# Side-chain substitutions in an antibody Fv against ribonuclease Sa

The target, guanyl-specific ribonuclease Sa: DVSGTVCLSALPPEATDTLNLIASDGPFPYSQDGVVFQNRESVLPTQSYGYYHEYTVITPGARTRGTRRIITGEATQEDYYTGDHYATFSLIDQTC

The starting Fv: VH: EVQLVQSGAEVKKPGSSVKVSCKASGGTFSSYAISWVRQAPGQGLEWMGVILPGFGTTNYAQKFQGRVTITADESTSTAYMELSSLRSEDTAVYYCARSYYDPLTLAYWGQGTLVTVSS VL: NFMLTQPHSVSESPGKTVTISCTRSSGEIIFYDVQWYQQRPGSAPTTVIYEGDFRASGVPDRFSGSIDSSSNSASLTISGLKTEDEADYYCQSDEGKKIILVFGGGTKLTVL

Here is the predicted structure of the unmutated complex.
């Protein structure tokens, strides 16, 4: 279940860094960046396998990848943010 | 709840092939990666390969490339691992394991299938 | 094309804390997830820690995972050791963009 829309400016600045890396097709820091997101709990709208991909949003100072991710879909401007390790997602509005 | 139930133990002769099945229940089969991992007696875990059933993608460890084939049947929620040209050193317990959030994590494990290769 | 090196065995008394290391031979470990698995004698492995520091469902909070970039290693820490923790422990990571997984050699934990 998508929890609505969030302005990009309201997210950690590392979310913008991740979106820029996605736009340039990397290089990405983590081996997991760009892998298929399986959407196993159907939290995002149901789509074909391979429709969603996940990317790490860096948590400064963390010793692991942490809990922050961006999930891309195939539609234009279809990017979702989670700060809680896939439990909830918000659609990113890049215009604010 | 997720369960992975594997086919029973097998005794094989050198040079033959074995095909082990792994039936998954709980959740949508095509949404998860299935890996195969073996463990020779007294030895550690050794990853063999993976299938992403919804995408049809497979990857194999280089050691097994050319001898292993991993397939899946979505209609029965079953993955298969076939190992050919068996040798005595292929005697091991073979496990299937299902992914978690991404395909790099082995979240749920089958009970294991003992394959004994002897003359 | 890398190895994960674990101590062959570790031991500690009930109630104490043990740390099992997992050192990556190449590539900076901070850029890869590390999973930890427990295997009791005669049983299939079970997942304890995934993605460096997340506990699998049902795993007690006395199990924790961590990454140390300076030693290029991951660690599994078990506090308040119980005799049921006696098992083999394996770390696992990946080679990069393709889905190619690698296990460490395993560590036998004895609780004396």

The site consisted mostly of target loops. The heavy chain (HC) lay against Gln38, Arg40 and Tyr49, the light chain (LC) faced Pro29 to Gln32 and the basic pair Arg65 and Arg69, and both reached His85. Binder residues are marked HC or LC, and unmarked residues belong to the target. Numbering is sequential along each chain. All structures and binding outcomes were computed, and none was measured.

## 1. HC positions 31, 32 and 52

The first mutant changed HC serine 31 to asparagine, HC tyrosine 32 to serine and HC leucine 52 to methionine. The original serine had grazed Gln38 and Tyr49, the tyrosine had hydrogen-bonded to Gln38 and Arg40, and the leucine had rested against Tyr49.

Predicted binding rose sharply, and all three substitutions were kept. HC Asn31 lay against Arg40, HC Ser32 made little contact, and HC Met52 still met Tyr49. HC Tyr100 now reached Glu41, and HC Tyr101 reached Phe37. The loops may have settled more closely, but no single substitution could be credited.

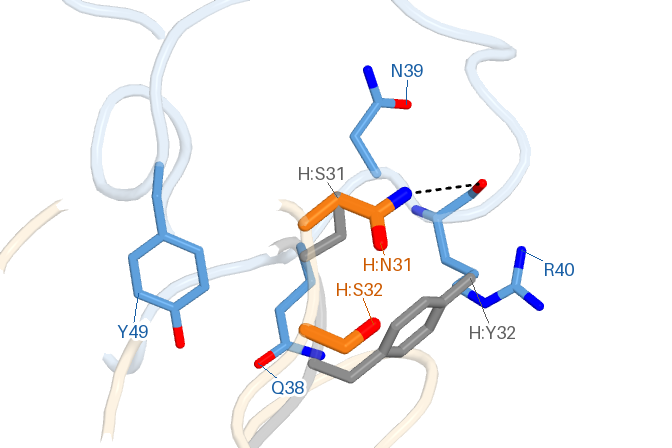
HC tyrosine 32 to serine and HC serine 31 to asparagine near Gln38, Arg40 and Tyr49, with old side chains gray, new ones orange and target residues blue. Here and below, any dashes link polar atoms that lie close in one sampled model; the description keeps to bonds found in a majority of the models.

## 2. HC position 32

HC serine 32, only brushing Gln38, Arg40 and Tyr49, was changed to arginine. For this mutant, predicted binding deteriorated greatly, and serine stayed. The arginine bonded to the backbone of Arg40, but bringing two positive charges together probably cost more.

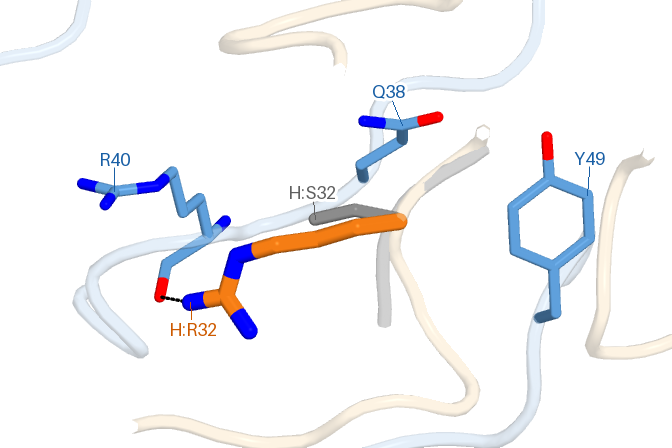
HC serine 32 to arginine, near Gln38, Arg40 and Tyr49.

## 3. HC position 102

HC aspartate 102, against Val35 and close to Glu54, was changed to serine. The calculation suggested better binding, making this the best design so far. Serine hardly touched the target, so the gain likely came from relieving repulsion between two carboxylates.

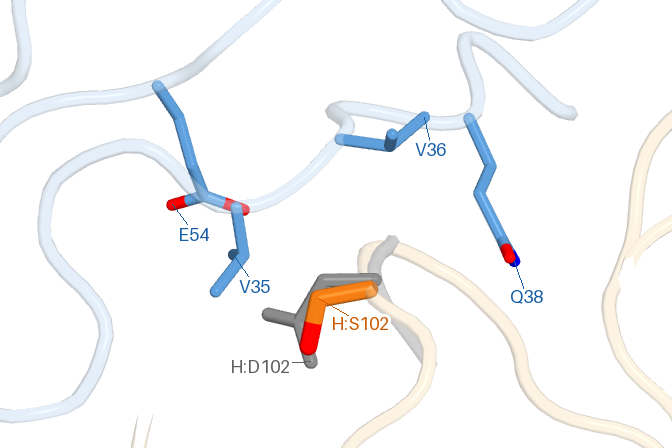
HC aspartate 102 to serine, near Val35 and Glu54.

## 4. HC position 31, LC positions 31 and 33

HC asparagine 31, LC phenylalanine 31 and LC aspartate 33 were each changed to serine. The first had touched Arg40, the second Pro29 to Ser31, and the third Gln32 and Arg65.

The set was predicted to be strongly affinity-reducing and was dropped. LC Ser31 gained a hydrogen bond to the Pro29 backbone, which apparently could not offset the lost packing and the lost Arg65 salt bridge.

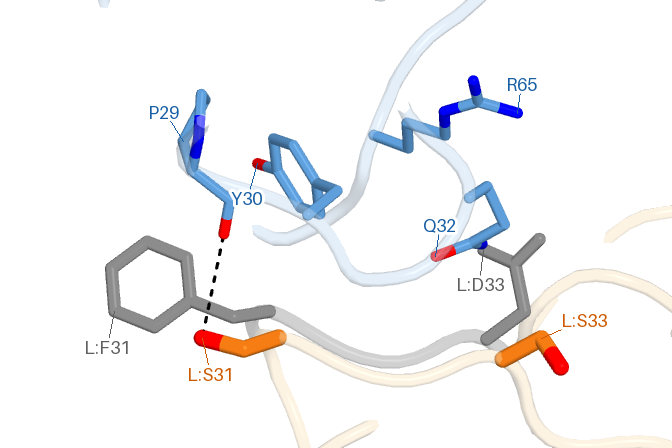
LC phenylalanine 31 and LC aspartate 33 to serine, near Pro29, Tyr30, Gln32 and Arg65.

## 5. HC positions 100 and 101, LC position 33

This mutant changed HC tyrosine 100 to glutamine, HC tyrosine 101 to arginine and LC aspartate 33 to glutamine. The tyrosines had spanned Phe37, Gln38, Arg40, Glu41, His85 and Tyr86, while the aspartate held Gln32 and Arg65.

The modelled interface became far weaker, and the mutant was discarded. It could not be placed reliably on the target, though losing two rings and a charge was a plausible cause.

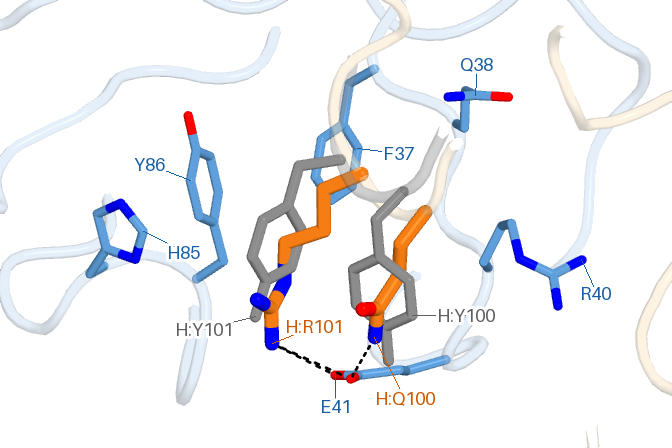
HC tyrosine 100 to glutamine and HC tyrosine 101 to arginine, near Phe37, Arg40, Glu41 and His85.

## 6. LC position 94

LC aspartate 94, hydrogen-bonded to Ser31, was changed to serine. Predicted binding rose, and the substitution was carried forward. The new serine scarcely reached Ser31, so the contacts did not explain the gain.

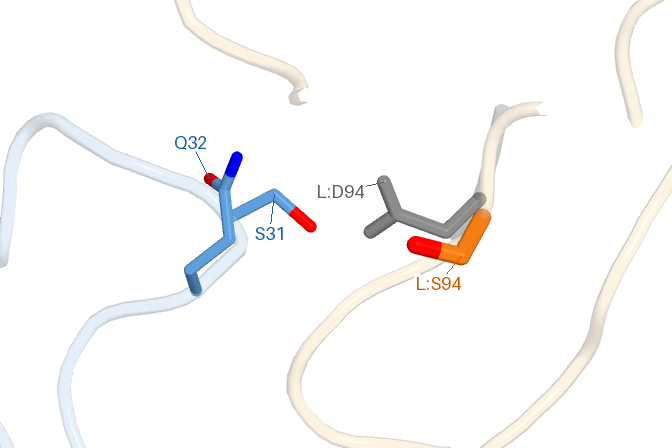
LC aspartate 94 to serine, near Ser31 and Gln32.

## 7. HC position 104

HC leucine 104, nestled against Gln32 and Val35, was changed to tryptophan. Computed binding deteriorated markedly, and leucine stayed. The ring added contact with Ser31, but the backbones of HC Ala33 and HC Tyr100 lost their bonds to Gln38, suggesting that its bulk displaced them.

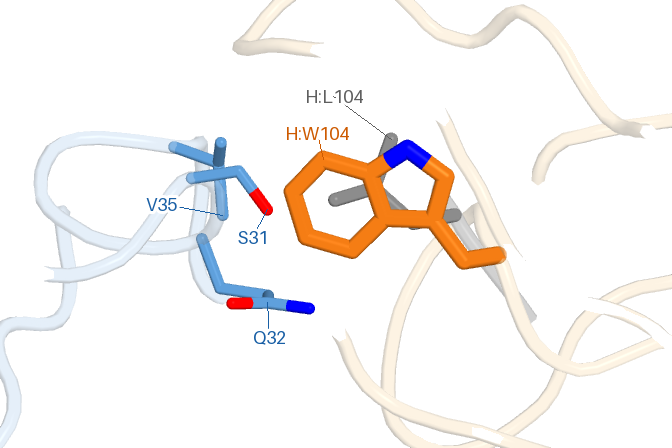
HC leucine 104 to tryptophan, near Ser31, Gln32 and Val35.

## 8. LC position 30

LC isoleucine 30, which skimmed Tyr30 and Arg63, was changed to glutamate. The calculation suggested essentially unchanged binding, so isoleucine remained. Glutamate only brushed Tyr30 and formed no salt bridge, consistent with a peripheral position.

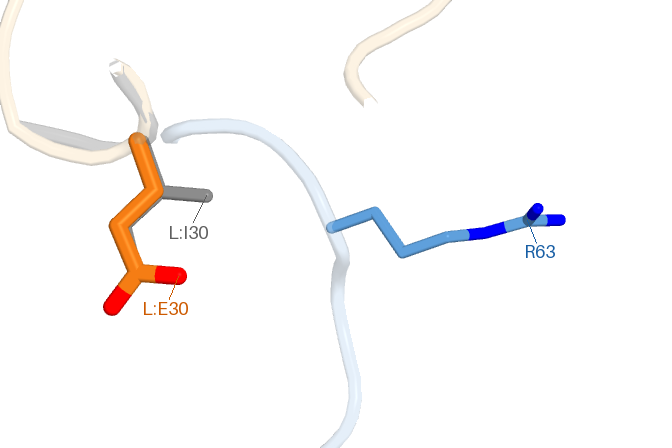
LC isoleucine 30 to glutamate, near Arg63.

## 9. HC position 99

HC serine 99, hydrogen-bonded to Gln38 and Arg40, was changed to glutamate. The substitution was predicted to be affinity-reducing and was not kept. Glutamate formed a salt bridge with Arg40, but HC Ala33 and HC Tyr100 lost their backbone bonds to Gln38, probably an unfavorable exchange.

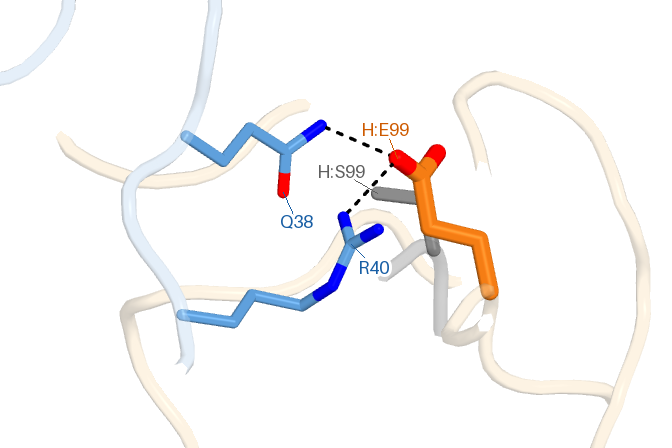
HC serine 99 to glutamate, near Gln38 and Arg40.

## 10. HC position 103

HC proline 103, which leaned on Gln38, was changed to phenylalanine. The modelled interface became much weaker, and proline stayed. Phenylalanine met Val35 instead, and HC Tyr101 lost its bond to Glu41. Proline's rigidity may have held the loop in shape.

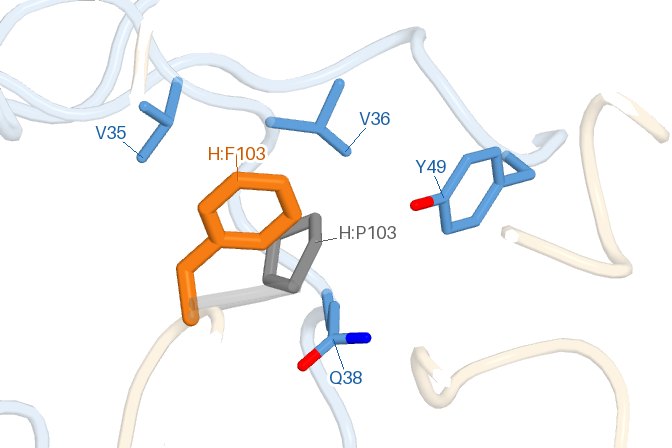
HC proline 103 to phenylalanine, near Val35 and Gln38.

## 11. HC positions 52 and 102, LC position 96

This mutant changed HC methionine 52 to leucine, HC serine 102 to aspartate and LC glycine 96 to tyrosine. Only the methionine had made appreciable contact, with Tyr49.

Predicted binding dropped, and none was kept. The leucine still met Tyr49 and the tyrosine reached Ser31, but the aspartate again approached Glu54. Mutant 3 made that repulsion a likely contributor.

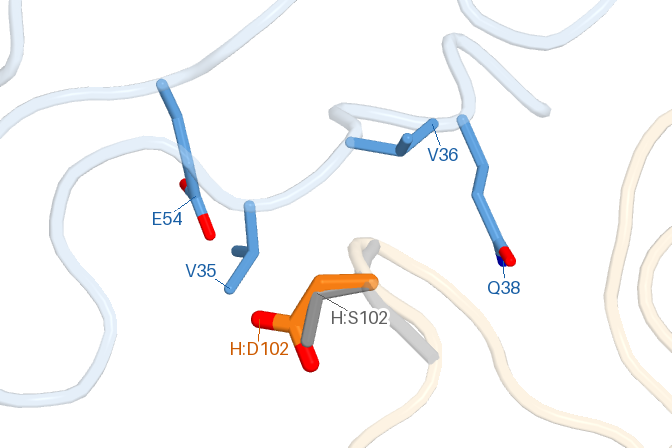
HC serine 102 to aspartate, near Val35 and Glu54.

## 12. HC position 98

HC arginine 98, close to the similarly charged Arg40, was changed to isoleucine. Expected binding deteriorated, so arginine remained. The charge conflict vanished and new hydrogen bonds formed nearby, although HC Pro53 left Tyr49. These contacts gave no clear explanation.

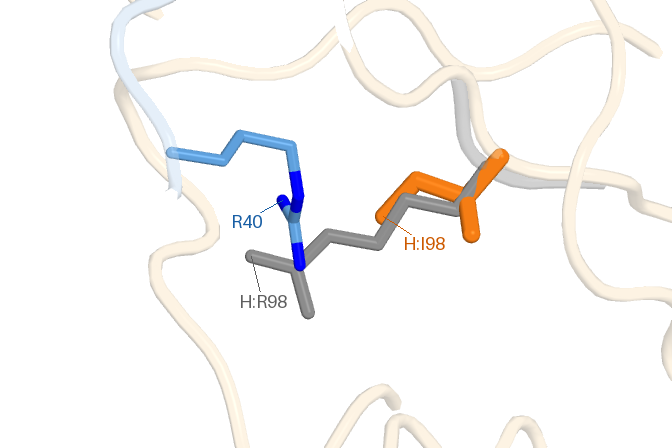
HC arginine 98 to isoleucine, near Arg40.

## 13. LC position 33

LC aspartate 33, hydrogen-bonded to Gln32 and salt-bridged to Arg65, was changed to serine. The calculation suggested much poorer binding, and aspartate stayed. Serine still touched Gln32 but made neither bond, implying that the carboxylate was an important anchor.

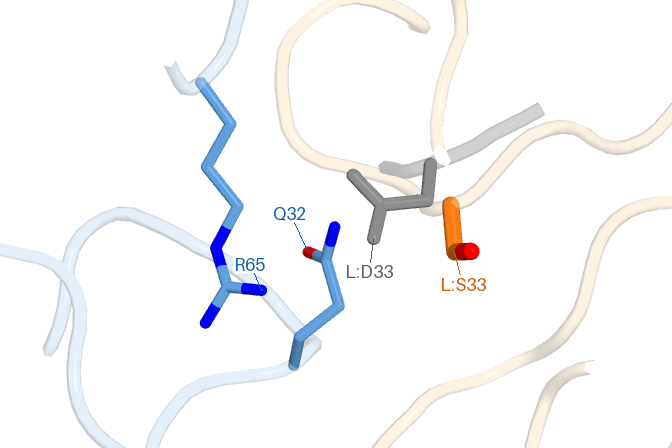
LC aspartate 33 to serine, near Gln32 and Arg65.

## 14. LC position 31

LC phenylalanine 31, lying over Pro29 and Tyr30, was changed to serine. This was predicted to be affinity-reducing and was set aside. The backbone bond to Ser31 survived, so the loss probably reflected the missing nonpolar packing.

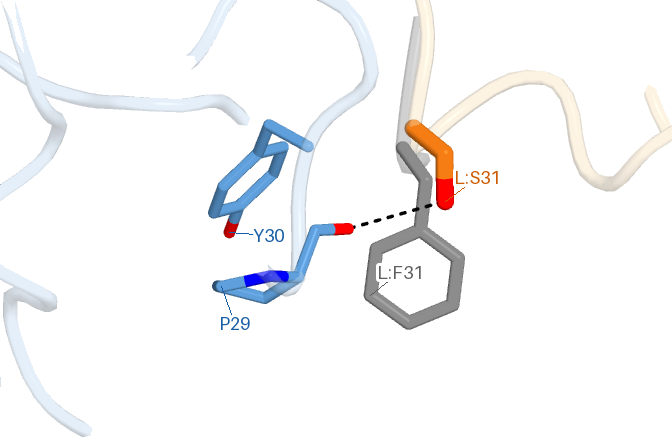
LC phenylalanine 31 to serine, near Pro29 and Tyr30.

## 15. HC positions 31 and 98, LC position 50

This mutant changed HC asparagine 31 to tyrosine, HC arginine 98 to tryptophan and LC tyrosine 50 to serine. The asparagine had bonded to Arg40, the arginine had lain near it, and the LC tyrosine had touched His85.

The modelled interface became far weaker, and none was kept. HC Tyr31 reached Gln38, Asn39 and Gln47 instead of Arg40, HC Trp98 only grazed Arg40, and LC Ser50 lost His85. Any of these might have contributed.

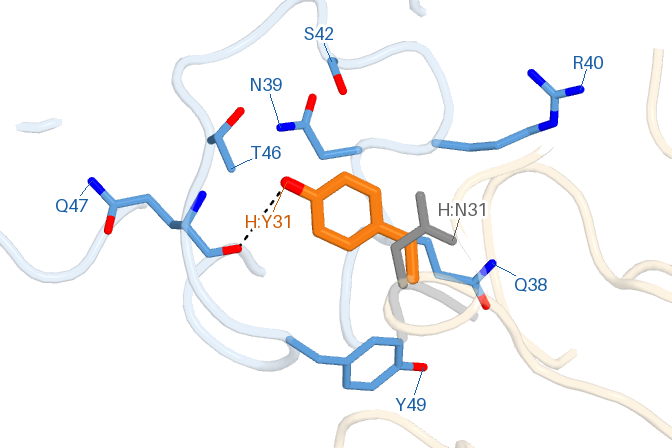
HC asparagine 31 to tyrosine, near Gln38, Asn39, Arg40 and Gln47.

## 16. HC positions 30 and 33, LC position 33

HC serine 30 and HC alanine 33 were changed to isoleucine, and LC aspartate 33 to glutamate. The serine had brushed Tyr49, the alanine backbone had bonded to Gln38, and the aspartate had held Gln32 and Arg65.

Predicted binding dropped steeply, and the mutant was discarded. No dependable arrangement of the complex emerged, so crowding by the larger side chains remained a conjecture.

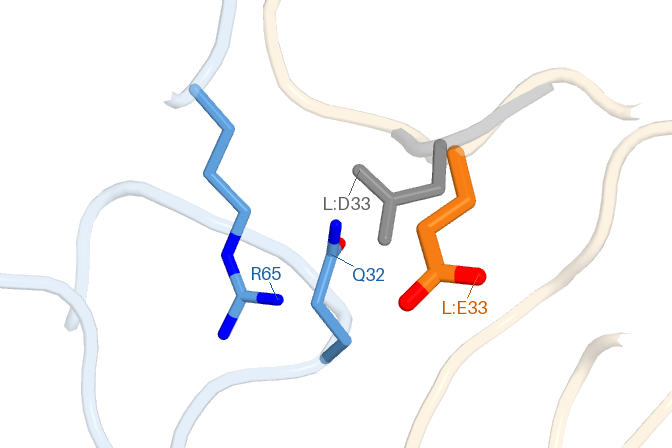
LC aspartate 33 to glutamate, near Gln32 and Arg65.

## 17. LC position 51

LC glutamate 51, salt-bridged to Arg65 and Arg69 and hydrogen-bonded to His85, was changed to tryptophan. Computed binding deteriorated severely, and glutamate stayed. The modelled complex was uncertain, but a bulky neutral ring presumably could not replace an acid at this basic patch.

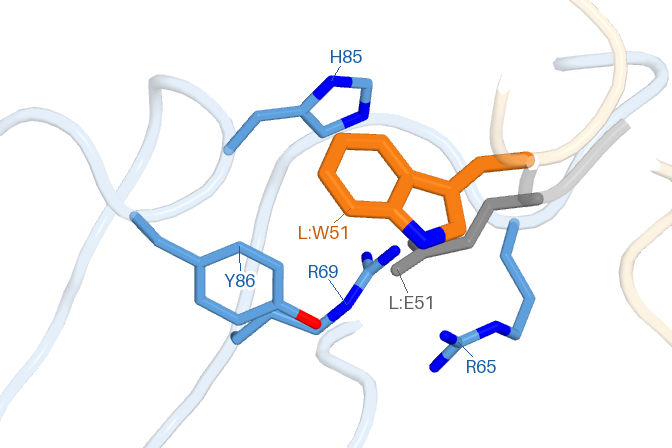
LC glutamate 51 to tryptophan, near Arg65, Arg69 and His85.

## 18. HC position 53, LC positions 32 and 54

This mutant changed HC proline 53 to leucine, LC tyrosine 32 to phenylalanine and LC phenylalanine 54 to isoleucine. The first had touched Tyr49, the second Ser31, and the third Thr67 and His85.

The calculation suggested poorer binding, and none was kept. LC Phe32 retained Ser31, but HC Leu53 left the target, LC Ile54 lost Thr67, and bonds to Gln38 and Glu41 disappeared. The cost may have been shared.

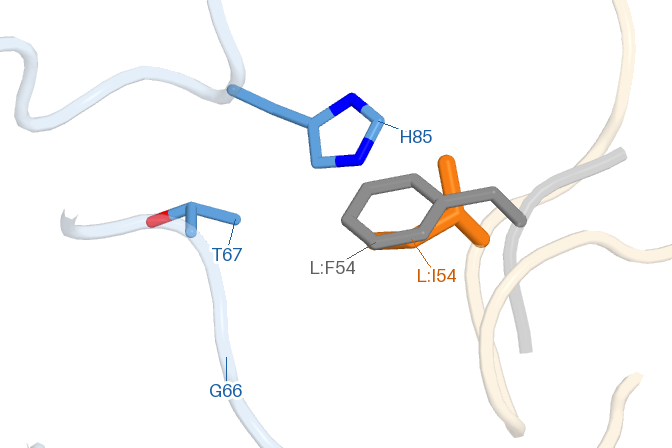
LC phenylalanine 54 to isoleucine, near Thr67 and His85.

## What the predictions favored

Mutant 6 was the best overall: VH: EVQLVQSGAEVKKPGSSVKVSCKASGGTFSNSAISWVRQAPGQGLEWMGVIMPGFGTTNYAQKFQGRVTITADESTSTAYMELSSLRSEDTAVYYCARSYYSPLTLAYWGQGTLVTVSS VL: NFMLTQPHSVSESPGKTVTISCTRSSGEIIFYDVQWYQQRPGSAPTTVIYEGDFRASGVPDRFSGSIDSSSNSASLTISGLKTEDEADYYCQSSEGKKIILVFGGGTKLTVL

It carried HC Asn31, HC Ser32, HC Met52, HC Ser102 and LC Ser94. Its interface was modelled with confidence, and its predicted binding was far better than that of the starting Fv.

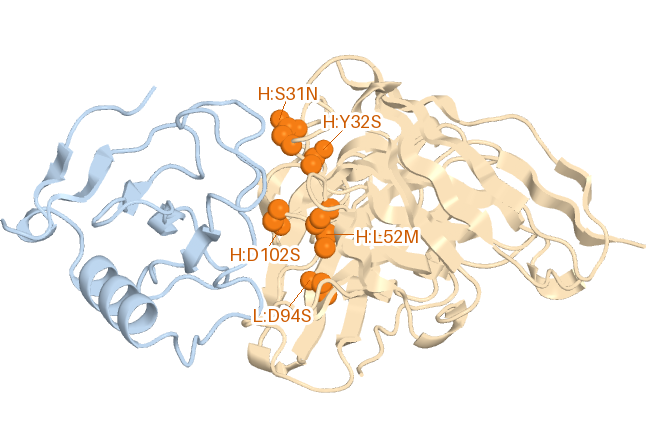
The final complex, with the target pale blue, the binder pale orange and side chains that differ from the start as orange spheres.

The predictions favored acids facing the target's Arg65 and Arg69 patch, namely LC Asp33 and LC Glu51. They also favored an aromatic ring at LC position 31, over Pro29 and Tyr30. HC Tyr100 and HC Tyr101 covered the surface from Arg40 to Tyr86, though neither was varied alone, while HC Pro103 and HC Leu104 supplied compact nonpolar packing. Small, neutral serine was preferred at HC positions 32, 99 and 102 and at LC position 94.

The features to avoid were an acid beside Glu54, an arginine at HC position 32, large rings at HC positions 103 and 104, and changes that disturbed the binder's backbone bonds to Gln38. Charge matching alone was an incomplete guide, since neither adding a salt bridge to Arg40 nor removing the nearby HC Arg98 improved predicted binding.